# Reshaping a nanobody interface against a DUF2750 protein

The target, a DUF2750 domain-containing protein from Microbulbifer agarilyticus: MDDTPEEAQQRHLLFMQHLIEHGVAWALHNGEGLANWQTGDGDLLLPLWSSCNAAESALANFEGYEPIQIGKKDLLDQVLPAAESHGMWIGTNLNSSLAGLDVPAAYLKEVVSSGRSS

The starting nanobody (VHH), numbered sequentially rather than by an antibody scheme: QVQLVESGGSLVQPGGSLRLSCAASGRTSRVYAMGWFRQAPGKEREFVAAISLSGGTTNYADSAKGRFTLSRDNTKNTVYLQMNSLKPDDTAVYYCAAGSEGVYPYNEFIYFYWGQGTQVTVSS

A model of the two together, with the target as the first chain:
């Protein structure tokens, strides 16, 4: 357990600020797809980060992955709609132990497309 | 998904009281806090109050302290905002919000479900 509620929320808020300002995110990719996994509750989780360095901090958890930047068009047209259709949660700036906050993909899709309200 | 339905907004005279309700339905297992924000015409949306669903801890904006009380129904995912000593400055659309239990309860980005809002108008 390498995380506190304050640290997790700070990273989440940094992710949200960056997403709203720039419309881009970083993920991990292995040539076949973006890193994702099923949580103990049975939910699917897709991690996204606000910077390359933040995504790189999690690389030890994934064999054969590399950071990739996802632009606004790809977030809105492909990544977030696909995540929403699968009922996925988005991990926001998870730390090196993959701890942190997550939010529904539908929420992030709304934020990127229209601003801050659901 | 979670749906939030607000009710209780009305027209009231200064000094009056109103009680707002917000019922959460759907998959609520990841909802750890519920609260209220408000937006007056021409102003940014602002935090009013929030309650932790795990521990019952409440947080209030300075403008609400002493006049508003946030409570929950232990048997339902429903919260209530009792608003007393209402002033014209309290006129706004009041939004229910649900999301993460937070160190930063005033920050709207830890709330990822939002209601459509209920209008409160304080006027003679």
């Amino acid at each position: 357990m390498d995380d506190t509620p304050e640290e997790a929320q700070q990273r989440h808020l940094l992710f949200m600020q960056h997403l709203i300002e720039h419309g881009v995110a970083w993920a991990l990719h292995n040539g076949e797809g973006l890193a994702n996994w099923q949580t103990g509750d049975g939910d699917l989780l897709l991690p996204l980060w606000s910077s390359c360095n933040a995504a790189e901090s999690a690389l030890a958890n994934f064999e054969g992955y590399e950071p990739i930047q996802i632009g606004k068009k790809d977030l809105l047209d492909q990544v977030l709609p696909a995540a929403e259709s699968h009922g996925m949660w988005i991990g926001t700036n998870l730390n090196s132990s993959l701890a942190g906050l997550d939010v529904p993909a539908a929420y992030l899709k709304e934020v990127v497309s229209s601003g801050r309200s659901s | 998904q979670v749906q939030l339905v607000e009710s209780g907004g009305s027209l009231v005279q200064p000094g009056g009281s109103l009680r707002l309700s917000c019922a959460a339905s759907g998959r609520t297992s990841r909802v750890y806090a519920m609260g209220w924000f408000r937006q007056a015409p021409g102003k940014e949306r602002e935090f009013v109050a929030a309650i932790s669903l795990s521990g019952g801890t409440t947080n209030y904006a300075d403008s609400a302290k002493g006049r508003f009380t946030l409570s929950r129904d232990n048997t339902k995912n429903t919260v209530y905002l009792q608003m007393n000593s209402l002033k014209p400055d309290d006129t706004a659309v009041y939004y229910c919000a649900a999301g993460s239990e937070g160190v930063y309860p005033y920050n709207e980005f830890i709330y990822f479900y939002w209601g459509q809002g209920t209008q409160v108008t304080v006027s003679s």

The nanobody's CDR3 lay along a target helix running through Pro5, Gln9, His12, Leu13, Met16 and Ile20. It also reached a patch formed by the target's Trp89, Val103, Pro104 and Tyr107, while two CDR1 arginines met target aspartates.

All structures and changes in binding described here were predicted by computation, and none was checked experimentally. Each variant was built on, and compared with, the best design so far, called the reference. Mutations always refer to the nanobody.

## CDR3 and the helix face

The first variant was F109Q. The nanobody's Phe109 had rested against the target's Met16 and Ile20, with its backbone hydrogen-bonded to His12. The modelled interaction became much weaker, with no reliable binding arrangement. A flexible, polar glutamine probably covered these hydrophobic residues poorly.

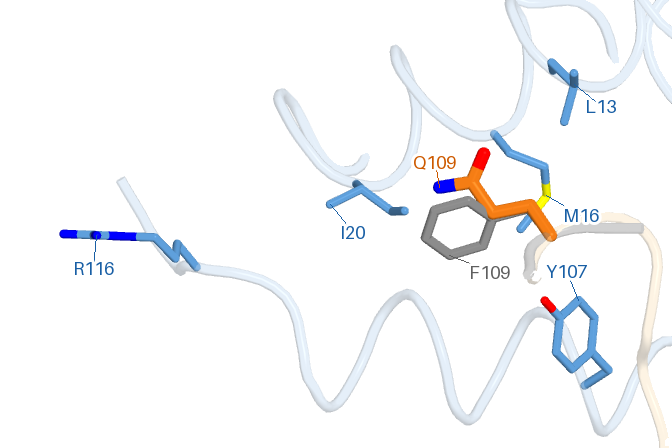
F109Q near the target's Leu13, Met16 and Ile20, with the old side chain gray, the new one orange and target residues blue. Dashes in these pictures mark polar contacts in a single prediction; a bond that most other predictions lack is treated as absent in the text.

F109W+F112V changed the same phenylalanine along with Phe112, which had contacted the target's Trp89, Val103, Pro104 and Tyr107. The pair came out far behind in the prediction and could not be placed with confidence. Tryptophan may have been too bulky, or valine too small to span its patch.

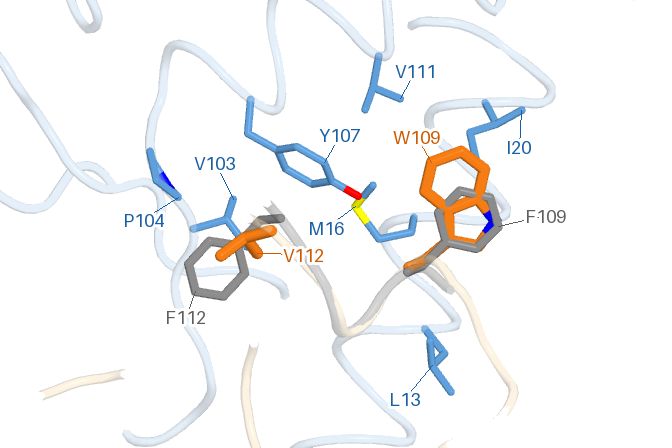
F109W+F112V among the target's Met16, Ile20, Val103, Pro104 and Tyr107.

In R30Q+Y104M, the nanobody's Arg30 had formed salt bridges with the target's Asp43 and Asp102 and leaned on Trp89. Its Tyr104 had hydrogen-bonded to the target's Glu6, Gln9 and Gln10 and touched Leu13. Predicted binding weakened sharply, leaving the complex uncertain. Losing arginine's charge was a plausible cause, though the methionine could also have contributed.

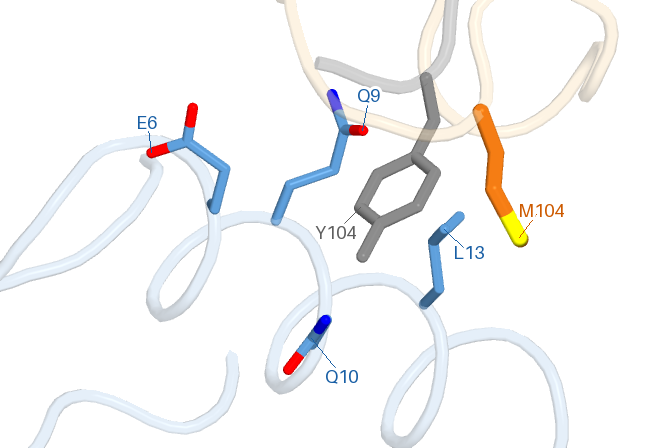
Y104M beside the target's Glu6, Gln9, Gln10 and Leu13.

F109W+I110P replaced the phenylalanine facing the target's Met16 and Ile20, plus an isoleucine that only grazed Gln9, His12 and Leu13. This variant fell far behind in the prediction, without a dependable pose. Proline removes a backbone hydrogen-bond donor and could have distorted the loop, but tryptophan's bulk was again a suspect.

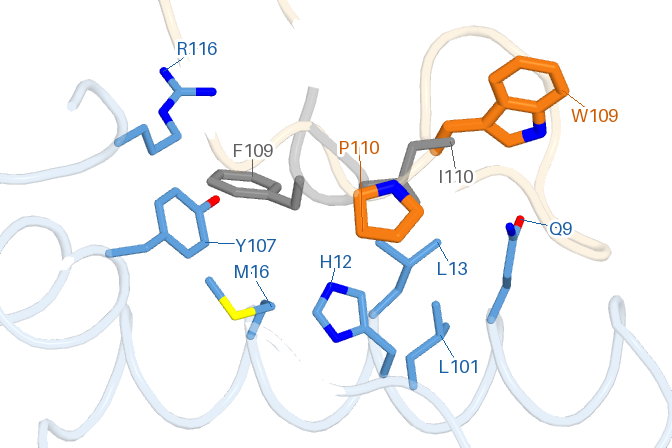
F109W+I110P laid onto the earlier design's pose, near the target's Gln9, His12, Leu13 and Met16.

## The acidic edge

R27K altered the CDR1 arginine paired with the target's Asp43. The modelled interaction was essentially unchanged, and Arg27 stayed in the reference. Lysine made the same salt bridge, suggesting that either positive side chain could serve here.

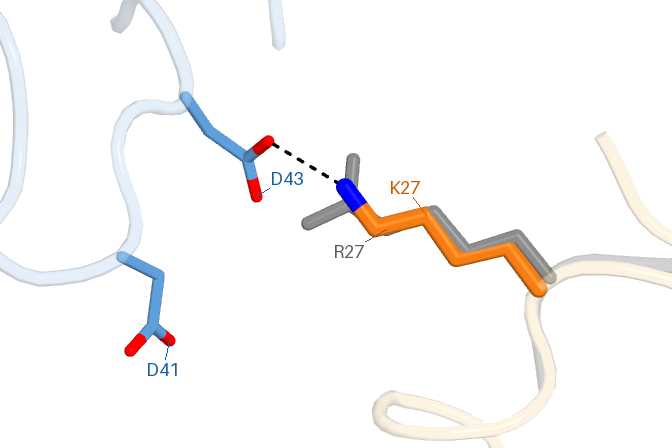
R27K next to the target's Asp41 and Asp43.

## The middle of CDR3 and its flanking aromatics

Y104L replaced the tyrosine that had lain against the target's Glu6, Gln9, Gln10 and Leu13. The modelled interaction became much stronger, and this variant became the reference.

Leu104 itself made no lasting contact with the target, but its neighbours shifted. The nanobody's Ser100 now touched the target's Leu101, its Val103 packed against Gln9, and its Pro105 gained a backbone hydrogen bond to Gln9 while its Glu101 lost one. Removing the ring may have let the loop settle better against the helix, so a residue with many contacts need not be the best occupant of its position.

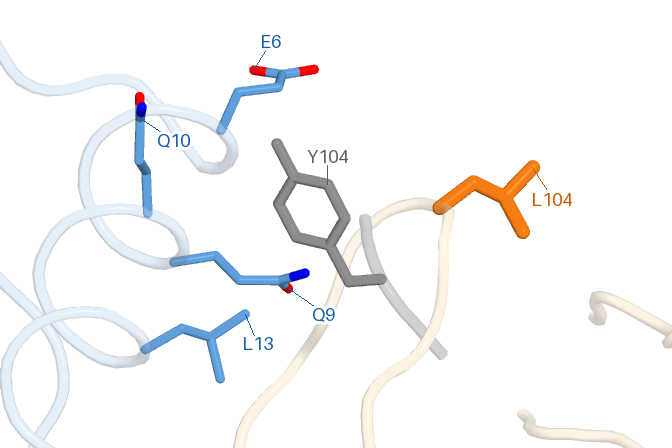
Y104L with the target's Glu6, Gln9, Gln10 and Leu13.

P105I+Y111F changed the proline newly bonded to the target's Gln9 and a tyrosine that just brushed the target's Tyr107. Predicted binding was much weaker, and no convincing complex emerged. Proline restricts the backbone, so replacing it may have loosened the loop, although this pair could not separate the two effects.

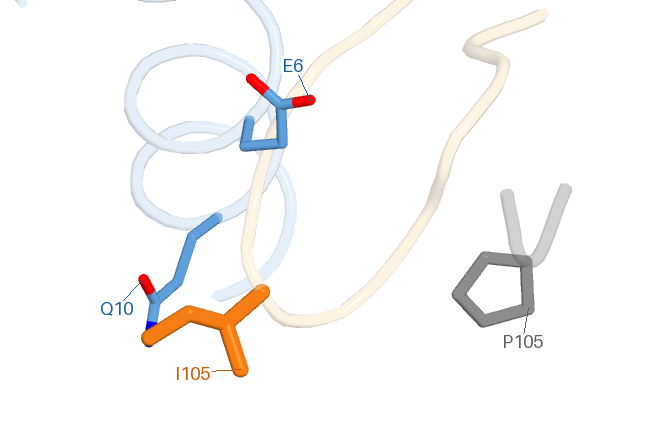
P105I laid onto the earlier design's pose, near the target's Glu6 and Gln10.

Next came V103T+F109V. The nanobody's Val103 had packed against the target's Pro5, Glu6 and Gln9, while Phe109 covered Met16 and Ile20. The prediction put this variant far behind and left its placement unresolved. Threonine added polarity at one packing site and valine shrank the other, and either could have been costly.

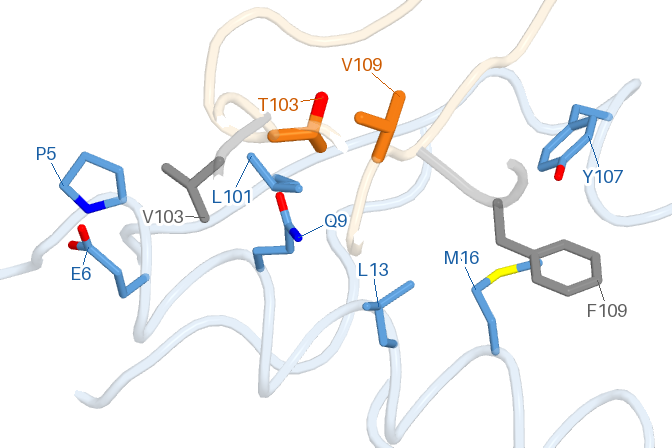
V103T+F109V laid onto the earlier design's pose, with the target's Pro5, Glu6, Gln9 and Met16.

P105I was then made alone, at the residue whose backbone bonded to the target's Gln9. The modelled interaction weakened greatly, with no trustworthy pose. This mutation was therefore enough to cause a large loss, probably because proline's ring helped hold the loop in shape.

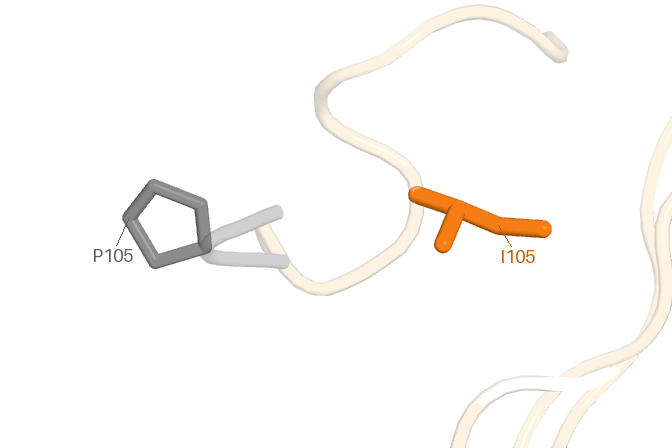
P105I laid onto the earlier design's pose, with no target residue close enough to draw.

F109Y+F112Y added a hydroxyl to two rings, one on the target's Met16 and Ile20, the other on its Trp89, Val103, Pro104 and Tyr107. The pair came out ahead in the prediction and became the reference, with Y104L retained. Both tyrosines kept the earlier contacts, including the backbone bond from position 109 to the target's His12. Preserving ring size probably preserved the fit, but the contacts did not explain the gain or show which mutation supplied it.

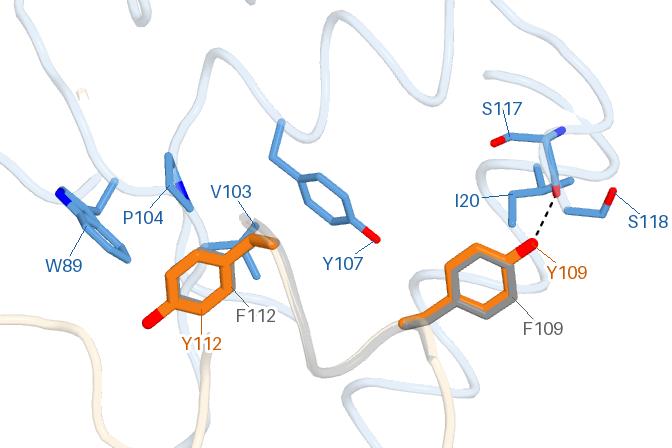
F109Y+F112Y with the target's Ile20, Trp89, Val103, Pro104 and Tyr107.

## Around Gln9 and Leu13, and the periphery

N107D+Y111F altered the nanobody's Asn107, which lay against the target's Leu13, and its Tyr111, which lightly touched the target's Tyr107. Predicted binding dropped steeply, and the pose became uncertain. A negative charge beside leucine may have been unfavorable, though the aspartate was not tested alone.

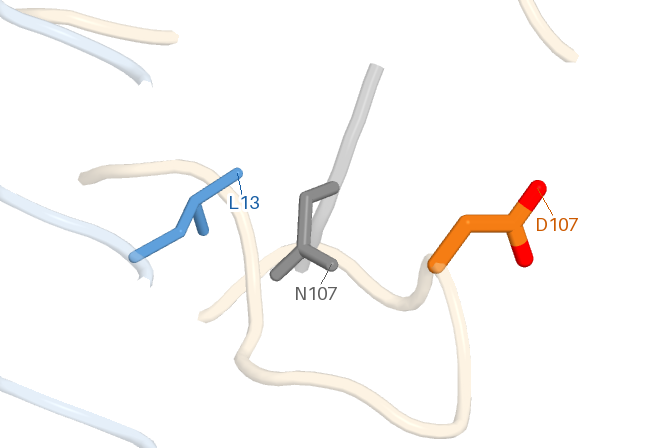
N107D beside the target's Leu13.

A33E changed a CDR1 alanine with no persistent target contact. It came out far behind in the prediction, lacking a credible complex. No lost contact explained this, but a larger, charged side chain may have disturbed the packing that supports the nanobody's loops.

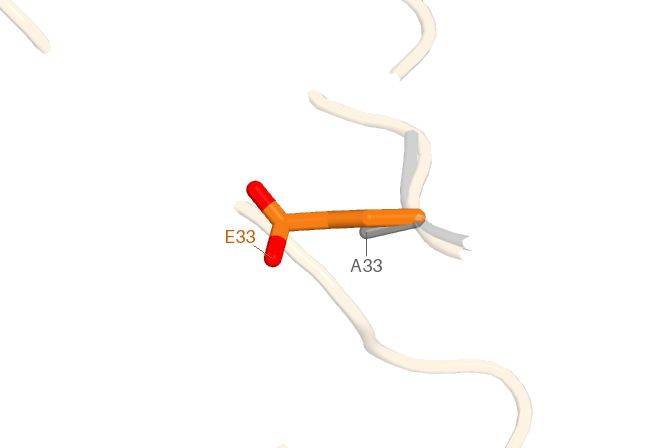
A33E laid onto the earlier design's pose, with no target residue near enough to show.

I110V trimmed one methyl group from an isoleucine that now packed against the target's Gln9. The modelled interaction got much weaker. Valine still touched Gln9, and the nanobody's Leu104 gained a backbone hydrogen bond to it. However, the nanobody's Pro105 lost its bond to Gln9, and its Val103 lost packing against the target's Pro5 and Gln9. Isoleucine therefore seemed to brace the neighbouring stretch of loop.

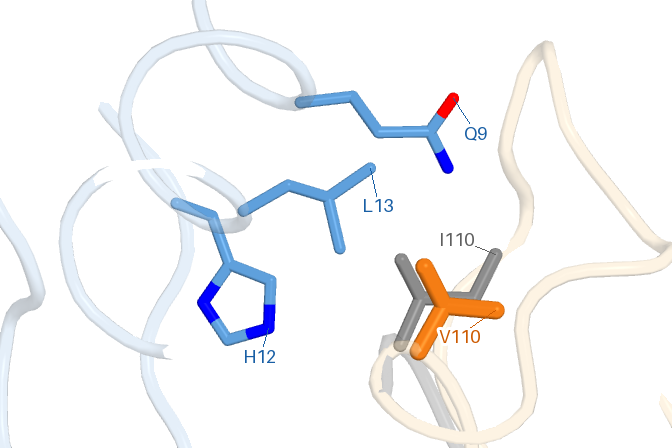
I110V near the target's Gln9, His12 and Leu13.

P105I+N107D combined mutations at the proline bonded to the target's Gln9 and the asparagine on its Leu13. The prediction placed it far behind. Asp107 still touched Leu13, but Ile105 made no stable contact. The nanobody's Leu104 now packed against and hydrogen-bonded to Gln9, while its Val103 lost packing there. As with I110V, a shifted hold on Gln9 accompanied the loss, though the aspartate's share was unknown.

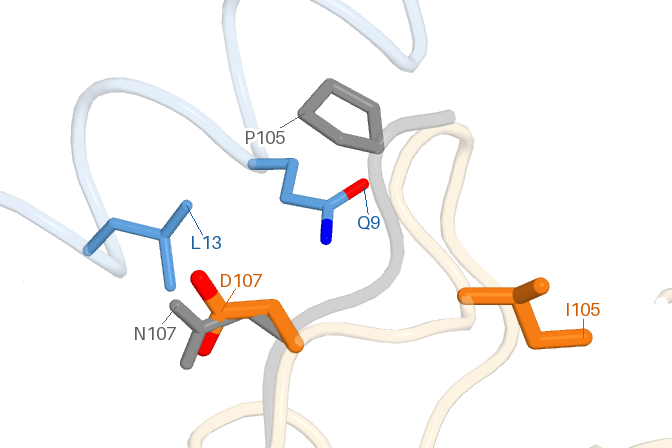
P105I+N107D with the target's Gln9 and Leu13.

P105I+Y111F returned on the current reference, again replacing the proline at the target's Gln9 and the tyrosine skimming its Tyr107. Once more the modelled interaction was much weaker, with no reliable pose. The tyrosines at 109 and 112 apparently could not compensate.

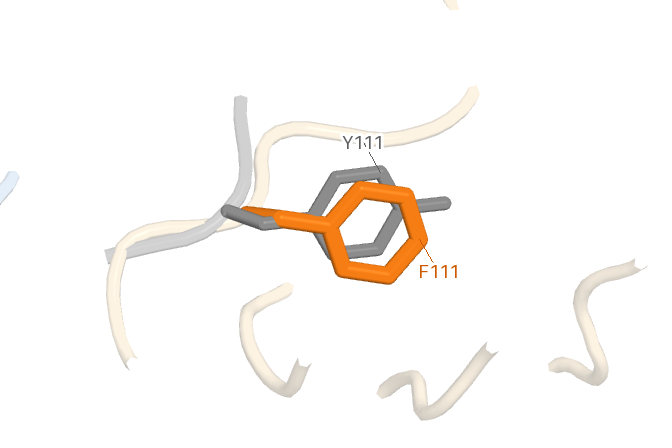
Y111F laid onto the earlier design's pose, with no target residue within drawing range.

G55D+Y111F paired a CDR2 glycine that had no regular target contact with that same marginal tyrosine. The variant came out about level in the prediction and was not carried forward. Asp55 made no steady contact, and Phe111 still only brushed the target's Tyr107. This suggested that Y111F was tolerated and that its partners had driven the earlier losses.

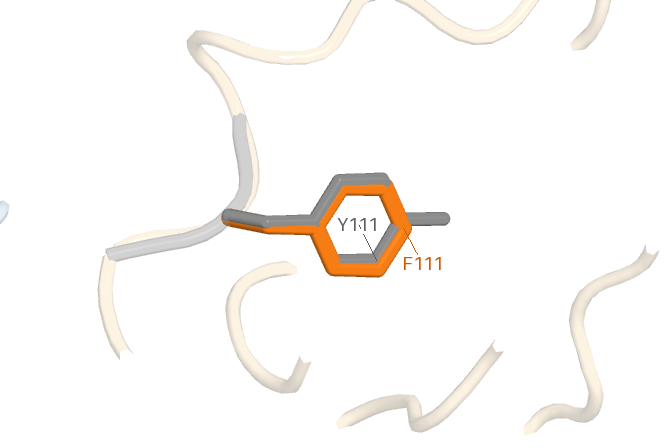
Y111F, with no target residue close enough to appear.

## What the target wants from a binder

The best design carried Y104L+F109Y+F112Y and came out far ahead of the starting nanobody in the prediction, with a confidently modelled interface.

Its sequence: QVQLVESGGSLVQPGGSLRLSCAASGRTSRVYAMGWFRQAPGKEREFVAAISLSGGTTNYADSAKGRFTLSRDNTKNTVYLQMNSLKPDDTAVYYCAAGSEGVLPYNEYIYYYWGQGTQVTVSS

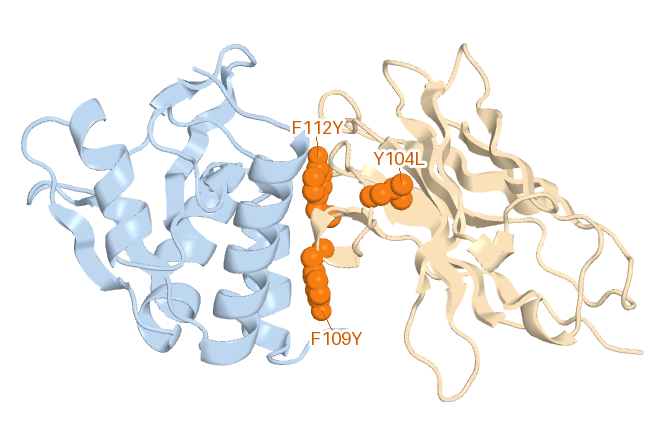
The whole final complex, with the target pale blue, the nanobody pale orange and the side chains that differ from the start as orange spheres.

The predictions favored a CDR3 shaped to fit around the target's Gln9. The nanobody's Val103, Pro105 and Ile110 made the contacts there, and leucine served better than tyrosine at 104. They also favored single aromatic rings, best as a tyrosine pair, with position 109 on the target's Met16 and Ile20 and position 112 on its Trp89, Val103, Pro104 and Tyr107.

In CDR1, either arginine or lysine at 27 suited the target's Asp43. Arg30, which bridged the target's Asp41, Asp43 and Asp102 in the final model, appeared worth keeping, as did the neutral Asn107 against the target's Leu13.

The clearest mutations to avoid were F109Q, P105I, I110V and A33E, each of which greatly weakened predicted binding on its own. Tryptophan or valine at 109, valine at 112, proline at 110, threonine at 103, aspartate at 107, methionine at 104 and glutamine at 30 were disfavored only in combinations, so their individual costs remained uncertain.